The target was a type II toxin-antitoxin system PemK/MazF family toxin from Chloroflexota.

Target sequence: MSPRPWHPQRGEVVLVRFPFLEIGGWVRVKPRPAVVVSGPVIHEQTADVLIAAISSRPTSRPLPTDYQIPYDTPEARAAGLKKTSWVKASNLATVPRAAVARRLGHLTAGGLRTVDDRLRLALGLG

Starting nanobody, numbered sequentially rather than by an antibody scheme: QVQLVETGGGLVQPGGSLRLSCTASGFTSNFMVFTWYRQAPGKQRELVAVILTADGKTNYTDSVRGRFTISRDNTKNMVYLQMNSLKPEDTAVYYCNVLFLDSWGQGTQVTVSS

This is the structural model for those sequences.
């Protein structure tokens, strides 16, 4: 059985496998949630996706670029998030598409518009 | 699409050196894990070395530690395996790969003559 190809789309919340190397060991993987922020040109012309990290750890110094998704709200349920979480628009990465393990959900249209505003703020784009 | 190309293999005397190169195209990420594997005739493919591009950390299988060095050109998606003090048991086809990628290049043959 060939699985249907799945391609991450902008606004999807995904689980990304982040590799790291422990001292004295081989590669280990830490799965972390993130929102896909790249558009079709990246997905069509590279083997990568651009993501904004999602954290469930509160910070004593929040940034105006953070977007909170409180636990047990419609946004959190649509995103597949089981804890109060923050989209960290200042924490951007390009990762290989093959490192995306699965989709957890998606932001609502309103949530994605909020993330777009926070990305503009983080990147100094008015 | 993604392509992996290994080069730099050849015939060398015991004690000699070779440098293998691996080009991986189609990526712009700095969050990749490059690996070198080798496969000798009649044996399973075995992991030789790994480099994480984000922080440059490396590891090696015990039989090559101290003799082989994996490195990366940070301006390119190119990875090298410097092989020093080569032994006949290092004879194999050498492959590079990127973690989670499910395809392989053709490899490059290394032969250490007796």
């Amino acid at each position: 059985m060939s699985p249907r190809p799945w391609h991450p789309q902008r606004g999807e919340v995904v689980l990304v496998r982040f590799p790291f190397l422990e001292i004295g060991g081989w590669v280990r993987v830490k799965p972390r949630p993130a929102v896909v922020v790249s558009g079709p040109v990246i997905h069509e012309q590279t083997a990568d996706v651009l993501i904004a990290a999602i954290s469930s750890r509160p910070t004593s110094r929040p940034l105006p670029t953070d977007y909170q998704i409180p636990y047990d709200t419609p946004e959190a349920r649509a995103a597949g998030l089981k804890k109060t979480s923050w989209v960290k628009a200042s924490n951007l990465a390009t990762v290989p598409r093959a490192a995306v393990a699965r989709r957890l959900g998606h932001l609502t249209a309103g949530g994605l518009r909020t993330v777009d505003d926070r990305l503009r703020l983080a990147l100094g784009l008015g | 699409q993604v392509q992996l190309v290994e080069t730099g293999g050849g015939l060398v005397q015991p004690g000699g050196s070779l440098r293998l190169s691996c080009t991986a195209s189609g990526f712009t990420s700095n969050f990749m894990v490059f690996t070198w594997y080798r496969q000798a005739p009649g044996k399973q493919r075995e992991l030789v070395a790994v480099i994480l591009t984000a922080d440059g950390k490396t590891n090696y299988t015990d039989s090559v530690r101290g003799r082989f060095t994996i490195s990366r050109d940070n301006t390119k998606n190119m990875v090298y395996l410097q092989m020093n003090s080569l032994k006949p048991e290092d004879t194999a086809v050498y492959y590079c790969n990127v973690l989670f990628l499910d395809s392989w290049g053709q490899g490059t043959q290394v032969t250490v003559s007796s």

All structures and changes in binding described here were computed, and none was measured.

The first mutant, S29->Y in CDR1, scored far below the starting design, which served as the baseline. The serine had hydrogen-bonded to the backbone of target T94 and, through its own backbone, to target D48, while resting against target T94, V95 and P96. The mutant could not be placed reliably; a rigid aromatic ring may have been hard to accommodate here.

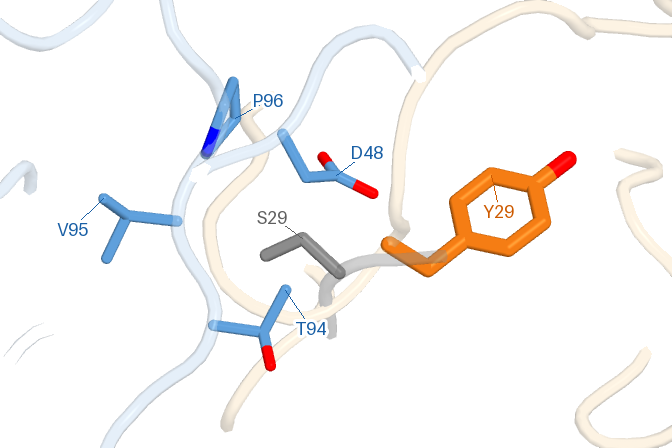
S29->Y laid onto the earlier design's pose, with the old side chain gray, the new one orange and target D48, T94, V95 and P96 blue. Each close-up shows one of several predicted models, with close polar atoms joined by dashes; the text counts only contacts that most of the models share.

L99->K in CDR3 was predicted to be damaging. The leucine had only grazed target P19 and V27, and the lysine's contacts were uncertain. A charge would plausibly be unwelcome beside these nonpolar residues.

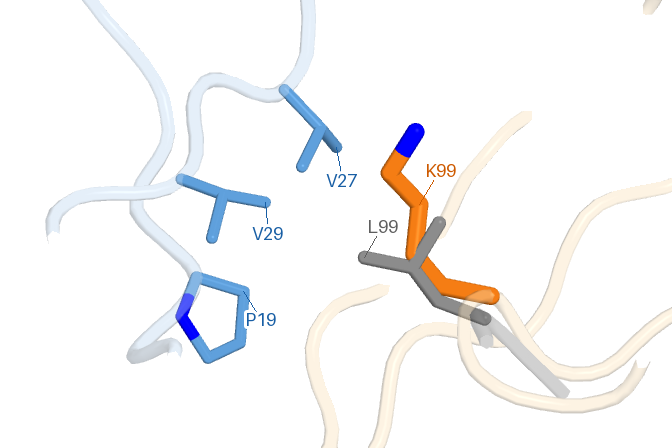
L99->K with target P19, V27 and V29.

With V50->Y in CDR2, the modelled interaction became much weaker. The valine had lain against target W26. No dependable binding geometry emerged for the mutant, but tyrosine was probably too large for the space beside the indole ring.

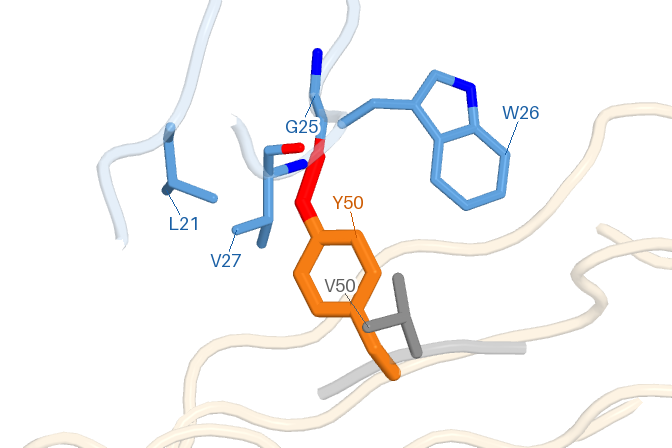
V50->Y with target L21, G25, W26 and V27.

The CDR3 mutant F100->M was far less likely to bind, by the model. The phenylalanine had contacted target R17 and V29 on strands and target A98 and A99 in a helix. The mutant's placement was unresolved, suggesting that a flexible hydrophobic chain could not replace the flat ring across this patch.

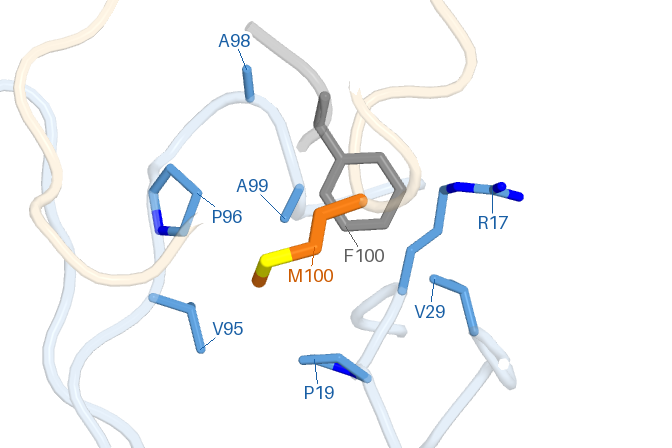
F100->M with target residues including R17, V29, A98 and A99.

T58->L in CDR2 was predicted to be tolerated, with no real gain, and was not kept. Both side chains only brushed target L21, consistent with a peripheral position.

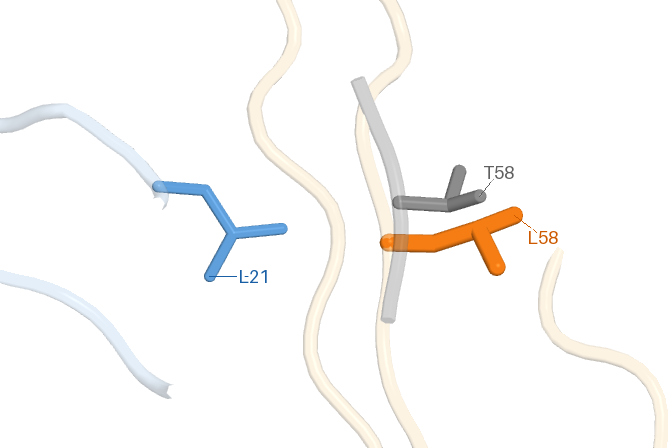
T58->L with target L21.

The L99->F mutant scored below the baseline. Leucine's light contacts with target P19 and V27 gave way to an uncertain pose. Since lysine had also been unfavorable, the position appeared to prefer a moderately sized aliphatic side chain to either a charge or a ring.

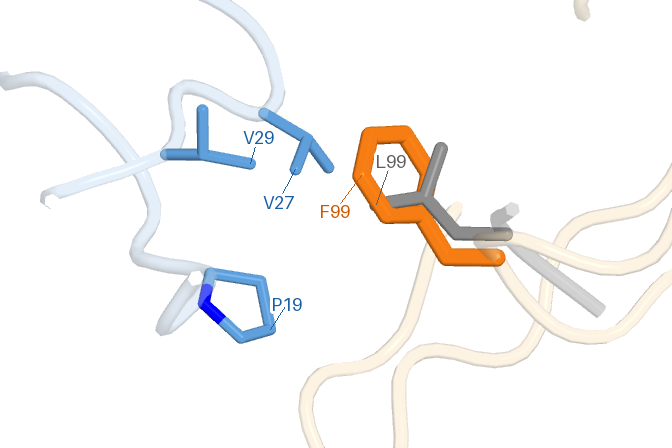
L99->F with target P19, V27 and V29.

F100->Y weakened the modelled interaction. Whether the ring still lay against target R17, V29, A98 and A99 could not be established. The loss was smaller than with methionine, suggesting that the aromatic shape helped but that the added hydroxyl suited this largely nonpolar patch poorly.

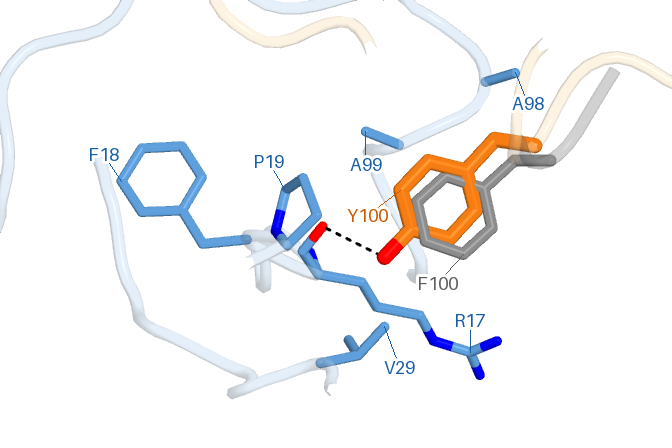
F100->Y with target R17, F18, P19, V29, A98 and A99.

S29->K was predicted to be advantageous, and this mutant became the baseline. The lysine gave up serine's hydrogen bonds and packing and only skimmed target D48, while the surrounding loop changed its contacts. Binder F27, T28 and N30 gained packing against target T46, A47 and T94, respectively. Backbone hydrogen bonds from binder G26 to target A47 and from binder T28 to target D48 were lost, as was the contact of binder F27 with target P96. A flexible, positive side chain near an acidic residue may have favored this rearrangement where tyrosine had not, although no salt bridge was seen.

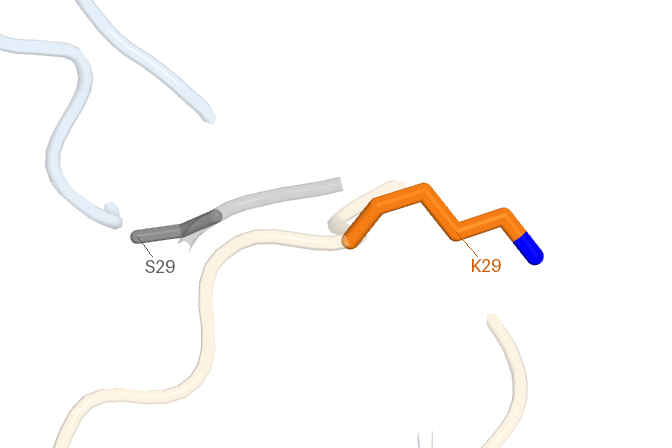
S29->K with the old binder laid onto the new pose and no target residue close enough to draw.

The modelled interface deteriorated sharply with N59->T in CDR2. The asparagine had sat against target L21 and W26 and hydrogen-bonded to the backbone of target G25. The mutant lacked a reliable pose; threonine, though polar, may have been too short to make that bond.

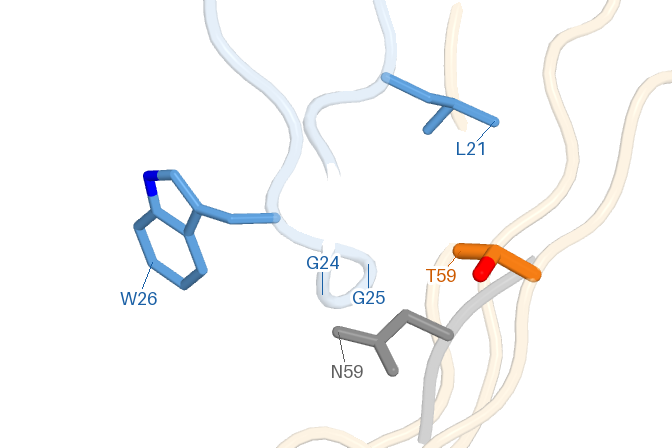
N59->T with target L21, G24, G25 and W26.

D55->G in CDR2 scored about level with the baseline and was not carried forward. Neither residue touched the target consistently. Binder N59 lost its packing against target L21, at no evident cost.

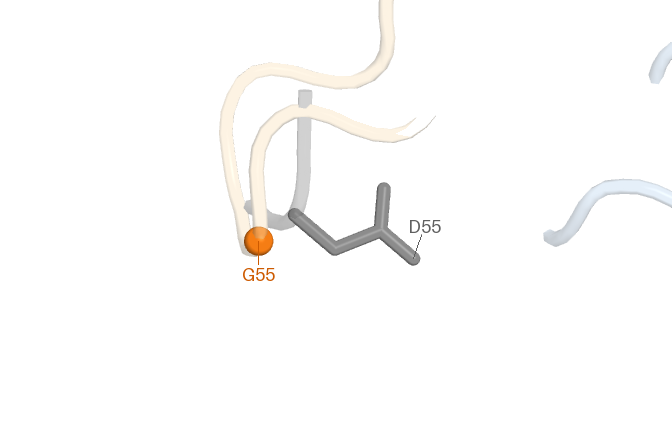
D55->G, with no target residue near enough to show.

F100->S was predicted to be severely damaging. The model could not settle on a complex, and a small polar serine presumably left bare the surface that the ring had covered on target R17, V29, A98 and A99.

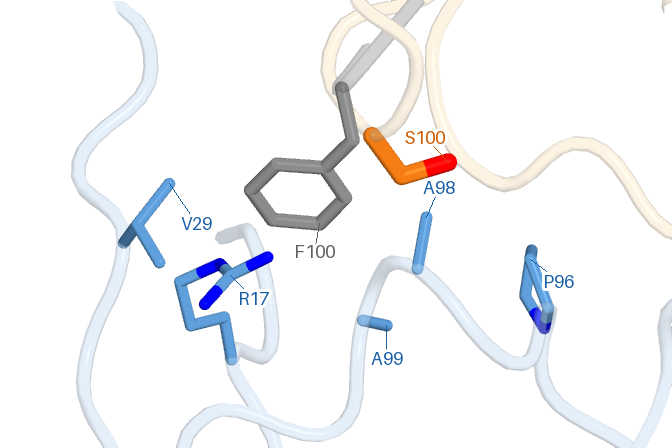
F100->S with target R17, V29, P96, A98 and A99.

The F100->V mutant fell far below the baseline. Its contacts with the same patch were also undetermined. Together with the methionine result, this suggested that hydrophobicity was insufficient without the breadth and shape of phenylalanine.

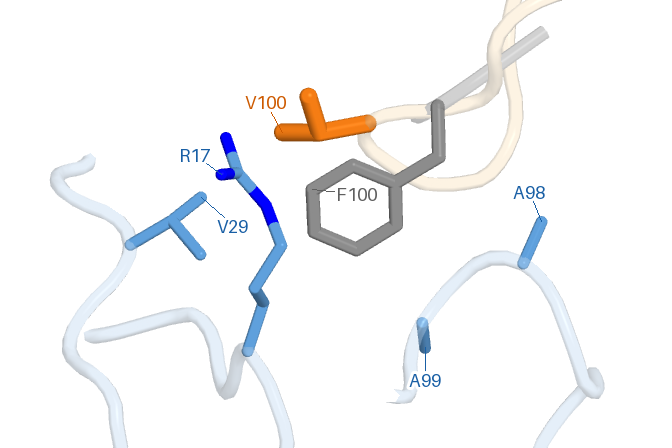
F100->V with target R17, V29, A98 and A99.

With L101->V in CDR3, the modelled interaction became much stronger, and the mutation joined S29->K in the baseline. Neither leucine nor valine made a lasting contact with the target, and the differences appeared in CDR1. Binder K29 gained packing against target T46, and the backbone of binder N30 formed a hydrogen bond to target D48. Binder T28 lost its contact with target A47 and its hydrogen bond to target D48. An indirect effect on loop conformation was possible, but the contacts did not explain the size of the gain.

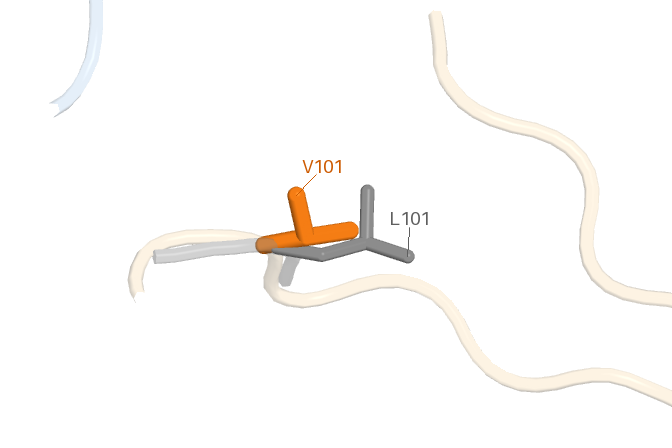
L101->V, with no target residue within drawing distance.

By the model, K57->W in CDR2 made binding much less likely. The lysine had made only glancing contact with target L21, and the tryptophan could not be located with confidence. Added bulk or lost charge may have mattered, but so slight a contact left the cause unclear.

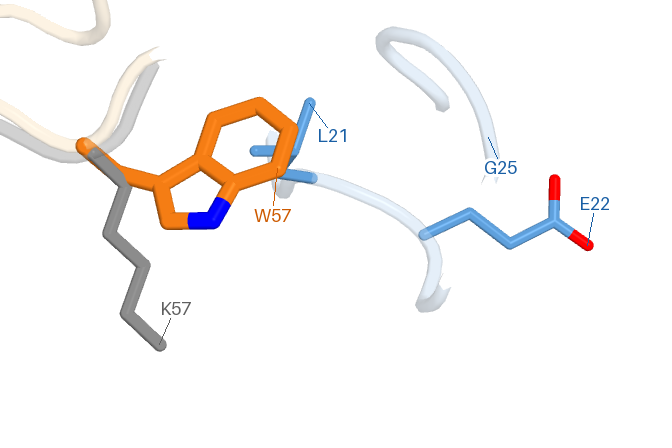
K57->W laid onto the earlier design's pose, with target L21, E22 and G25.

N59->V scored far below the baseline. The mutant had no well-defined pose, and a valine side chain cannot reproduce asparagine's hydrogen bond to the backbone of target G25. Both valine and threonine are short and branch near the backbone, so the site beside target L21 and W26 probably required the amide's reach as well as its polarity.

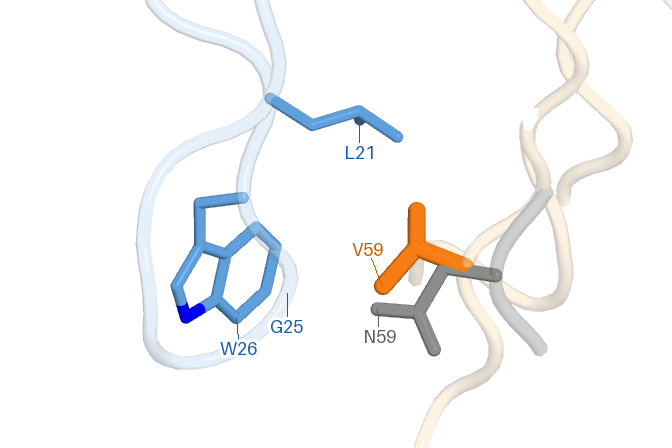
N59->V with target L21, G25 and W26.

F27->K in CDR1 improved the modelled interface and was added to the baseline. The lysine retained the packing against target T46 and the backbone-to-backbone hydrogen bond with target A47. It no longer packed against that alanine, but gained a hydrogen bond to the backbone of target E44. Lysine probably suited this site at the end of a target helix because its aliphatic stem could pack while its amine reached an exposed carbonyl.

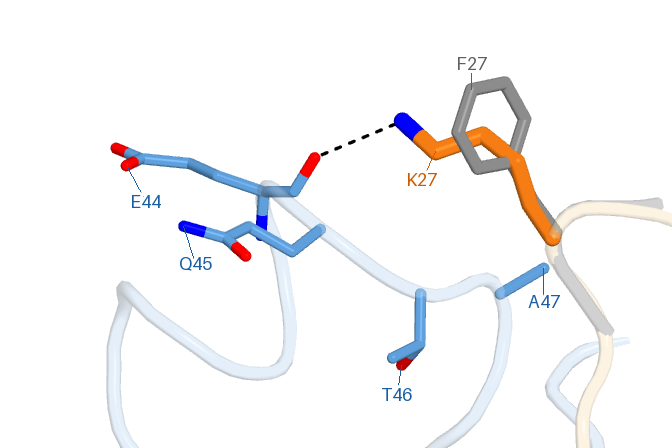
F27->K with target E44, Q45, T46 and A47.

M32->I in CDR1 was predicted to be highly damaging. The methionine had contacted target F18, P19 and P96, whereas isoleucine kept only the two prolines. The longer, unbranched side chain seemed necessary to reach target F18.

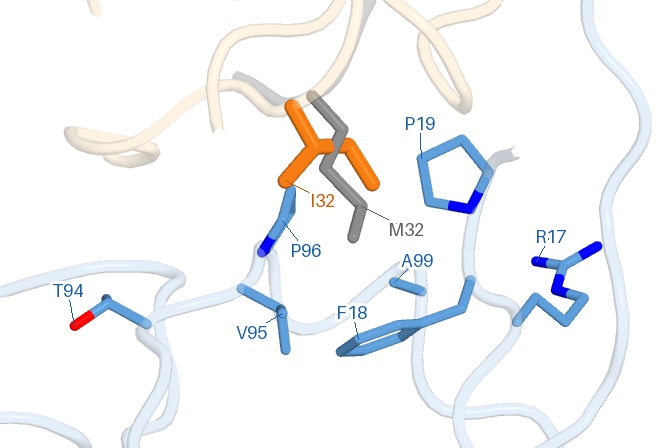
M32->I with target residues including F18, P19 and P96.

The modelled interaction grew weaker with V50->L. The leucine preserved the contact with target W26 and added one with target V27, so lost packing did not account for the result. Crowding was a plausible cause, in keeping with the larger penalty for tyrosine.

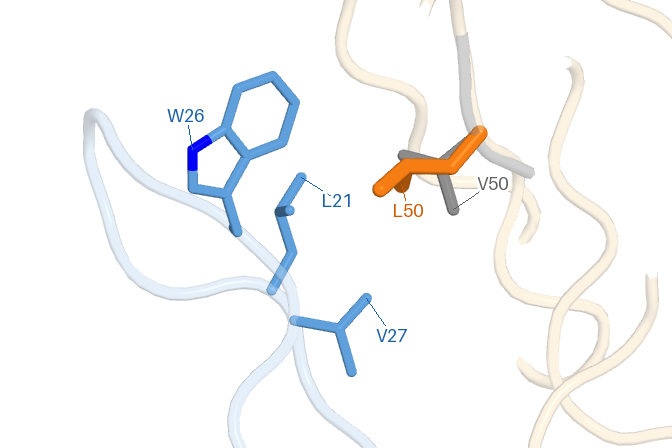
V50->L with target L21, W26 and V27.

V50->T was predicted to be tolerated, scoring much like the baseline, which was retained. Threonine, similar in shape to valine, still lay against target W26, suggesting that size mattered more here than polarity. In CDR1, binder K27 and T28 gained packing against target A47, and binder T28 regained its hydrogen bond to target D48. In exchange, binder K27 lost its bond to target E44, binder K29 its contact with target T46, and binder N30 its backbone bond to target D48.

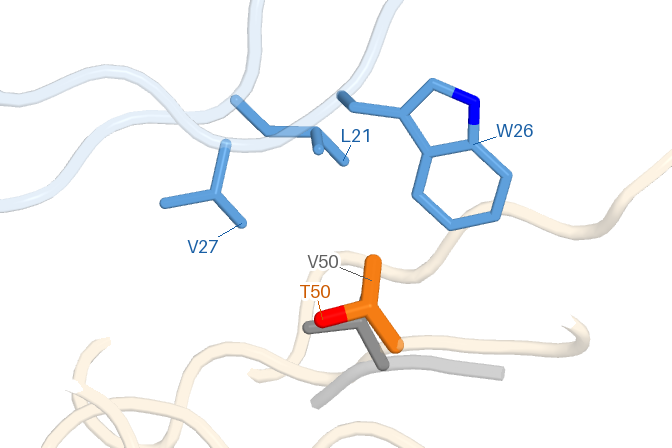
V50->T with target L21, W26 and V27.

The best design overall carried F27->K, S29->K and L101->V. It scored far above the starting nanobody, and its interface was predicted with confidence.

Final sequence: QVQLVETGGGLVQPGGSLRLSCTASGKTKNFMVFTWYRQAPGKQRELVAVILTADGKTNYTDSVRGRFTISRDNTKNMVYLQMNSLKPEDTAVYYCNVLFVDSWGQGTQVTVSS

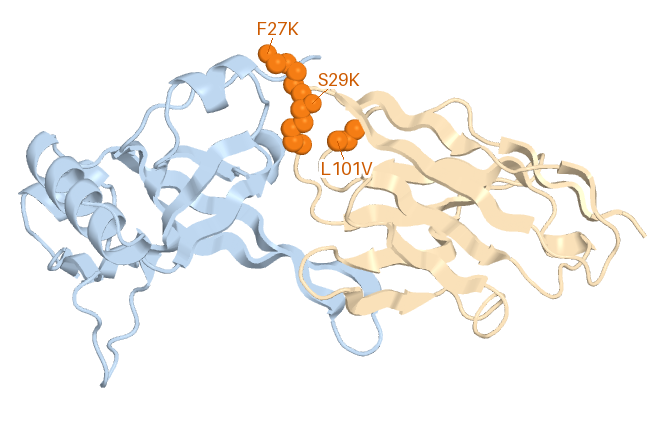
The whole final complex, with the target pale blue, the binder pale orange and the side chains changed by F27->K, S29->K and L101->V as orange spheres.

Taken together, the predictions favored a polar CDR1 segment facing target E44 to D48, combined with closely fitted packing elsewhere. Lysine was preferred at binder positions 27 and 29, where both residues lay against target T46, while binder N30 and the backbone of binder K29 hydrogen-bonded to target D48. Valine was preferred to leucine at binder position 101, apparently indirectly.

The modelled packing called for phenylalanine at binder position 100 against target R17, V29, A98 and A99, methionine at binder position 32 reaching target F18, and leucine at binder position 99 beside target P19. Around target W26, it favored a compact valine or threonine at binder position 50 and an asparagine at binder position 59 able to bond to the backbone of target G25. Binder V33, L47 and L52 also contributed contacts but were not varied. On the binder, the predictions argued against large aromatic residues at 29, 50 and 57, leucine at 50, lysine or phenylalanine at 99, side chains branched near the backbone at 32 and 59, and every tested replacement of F100.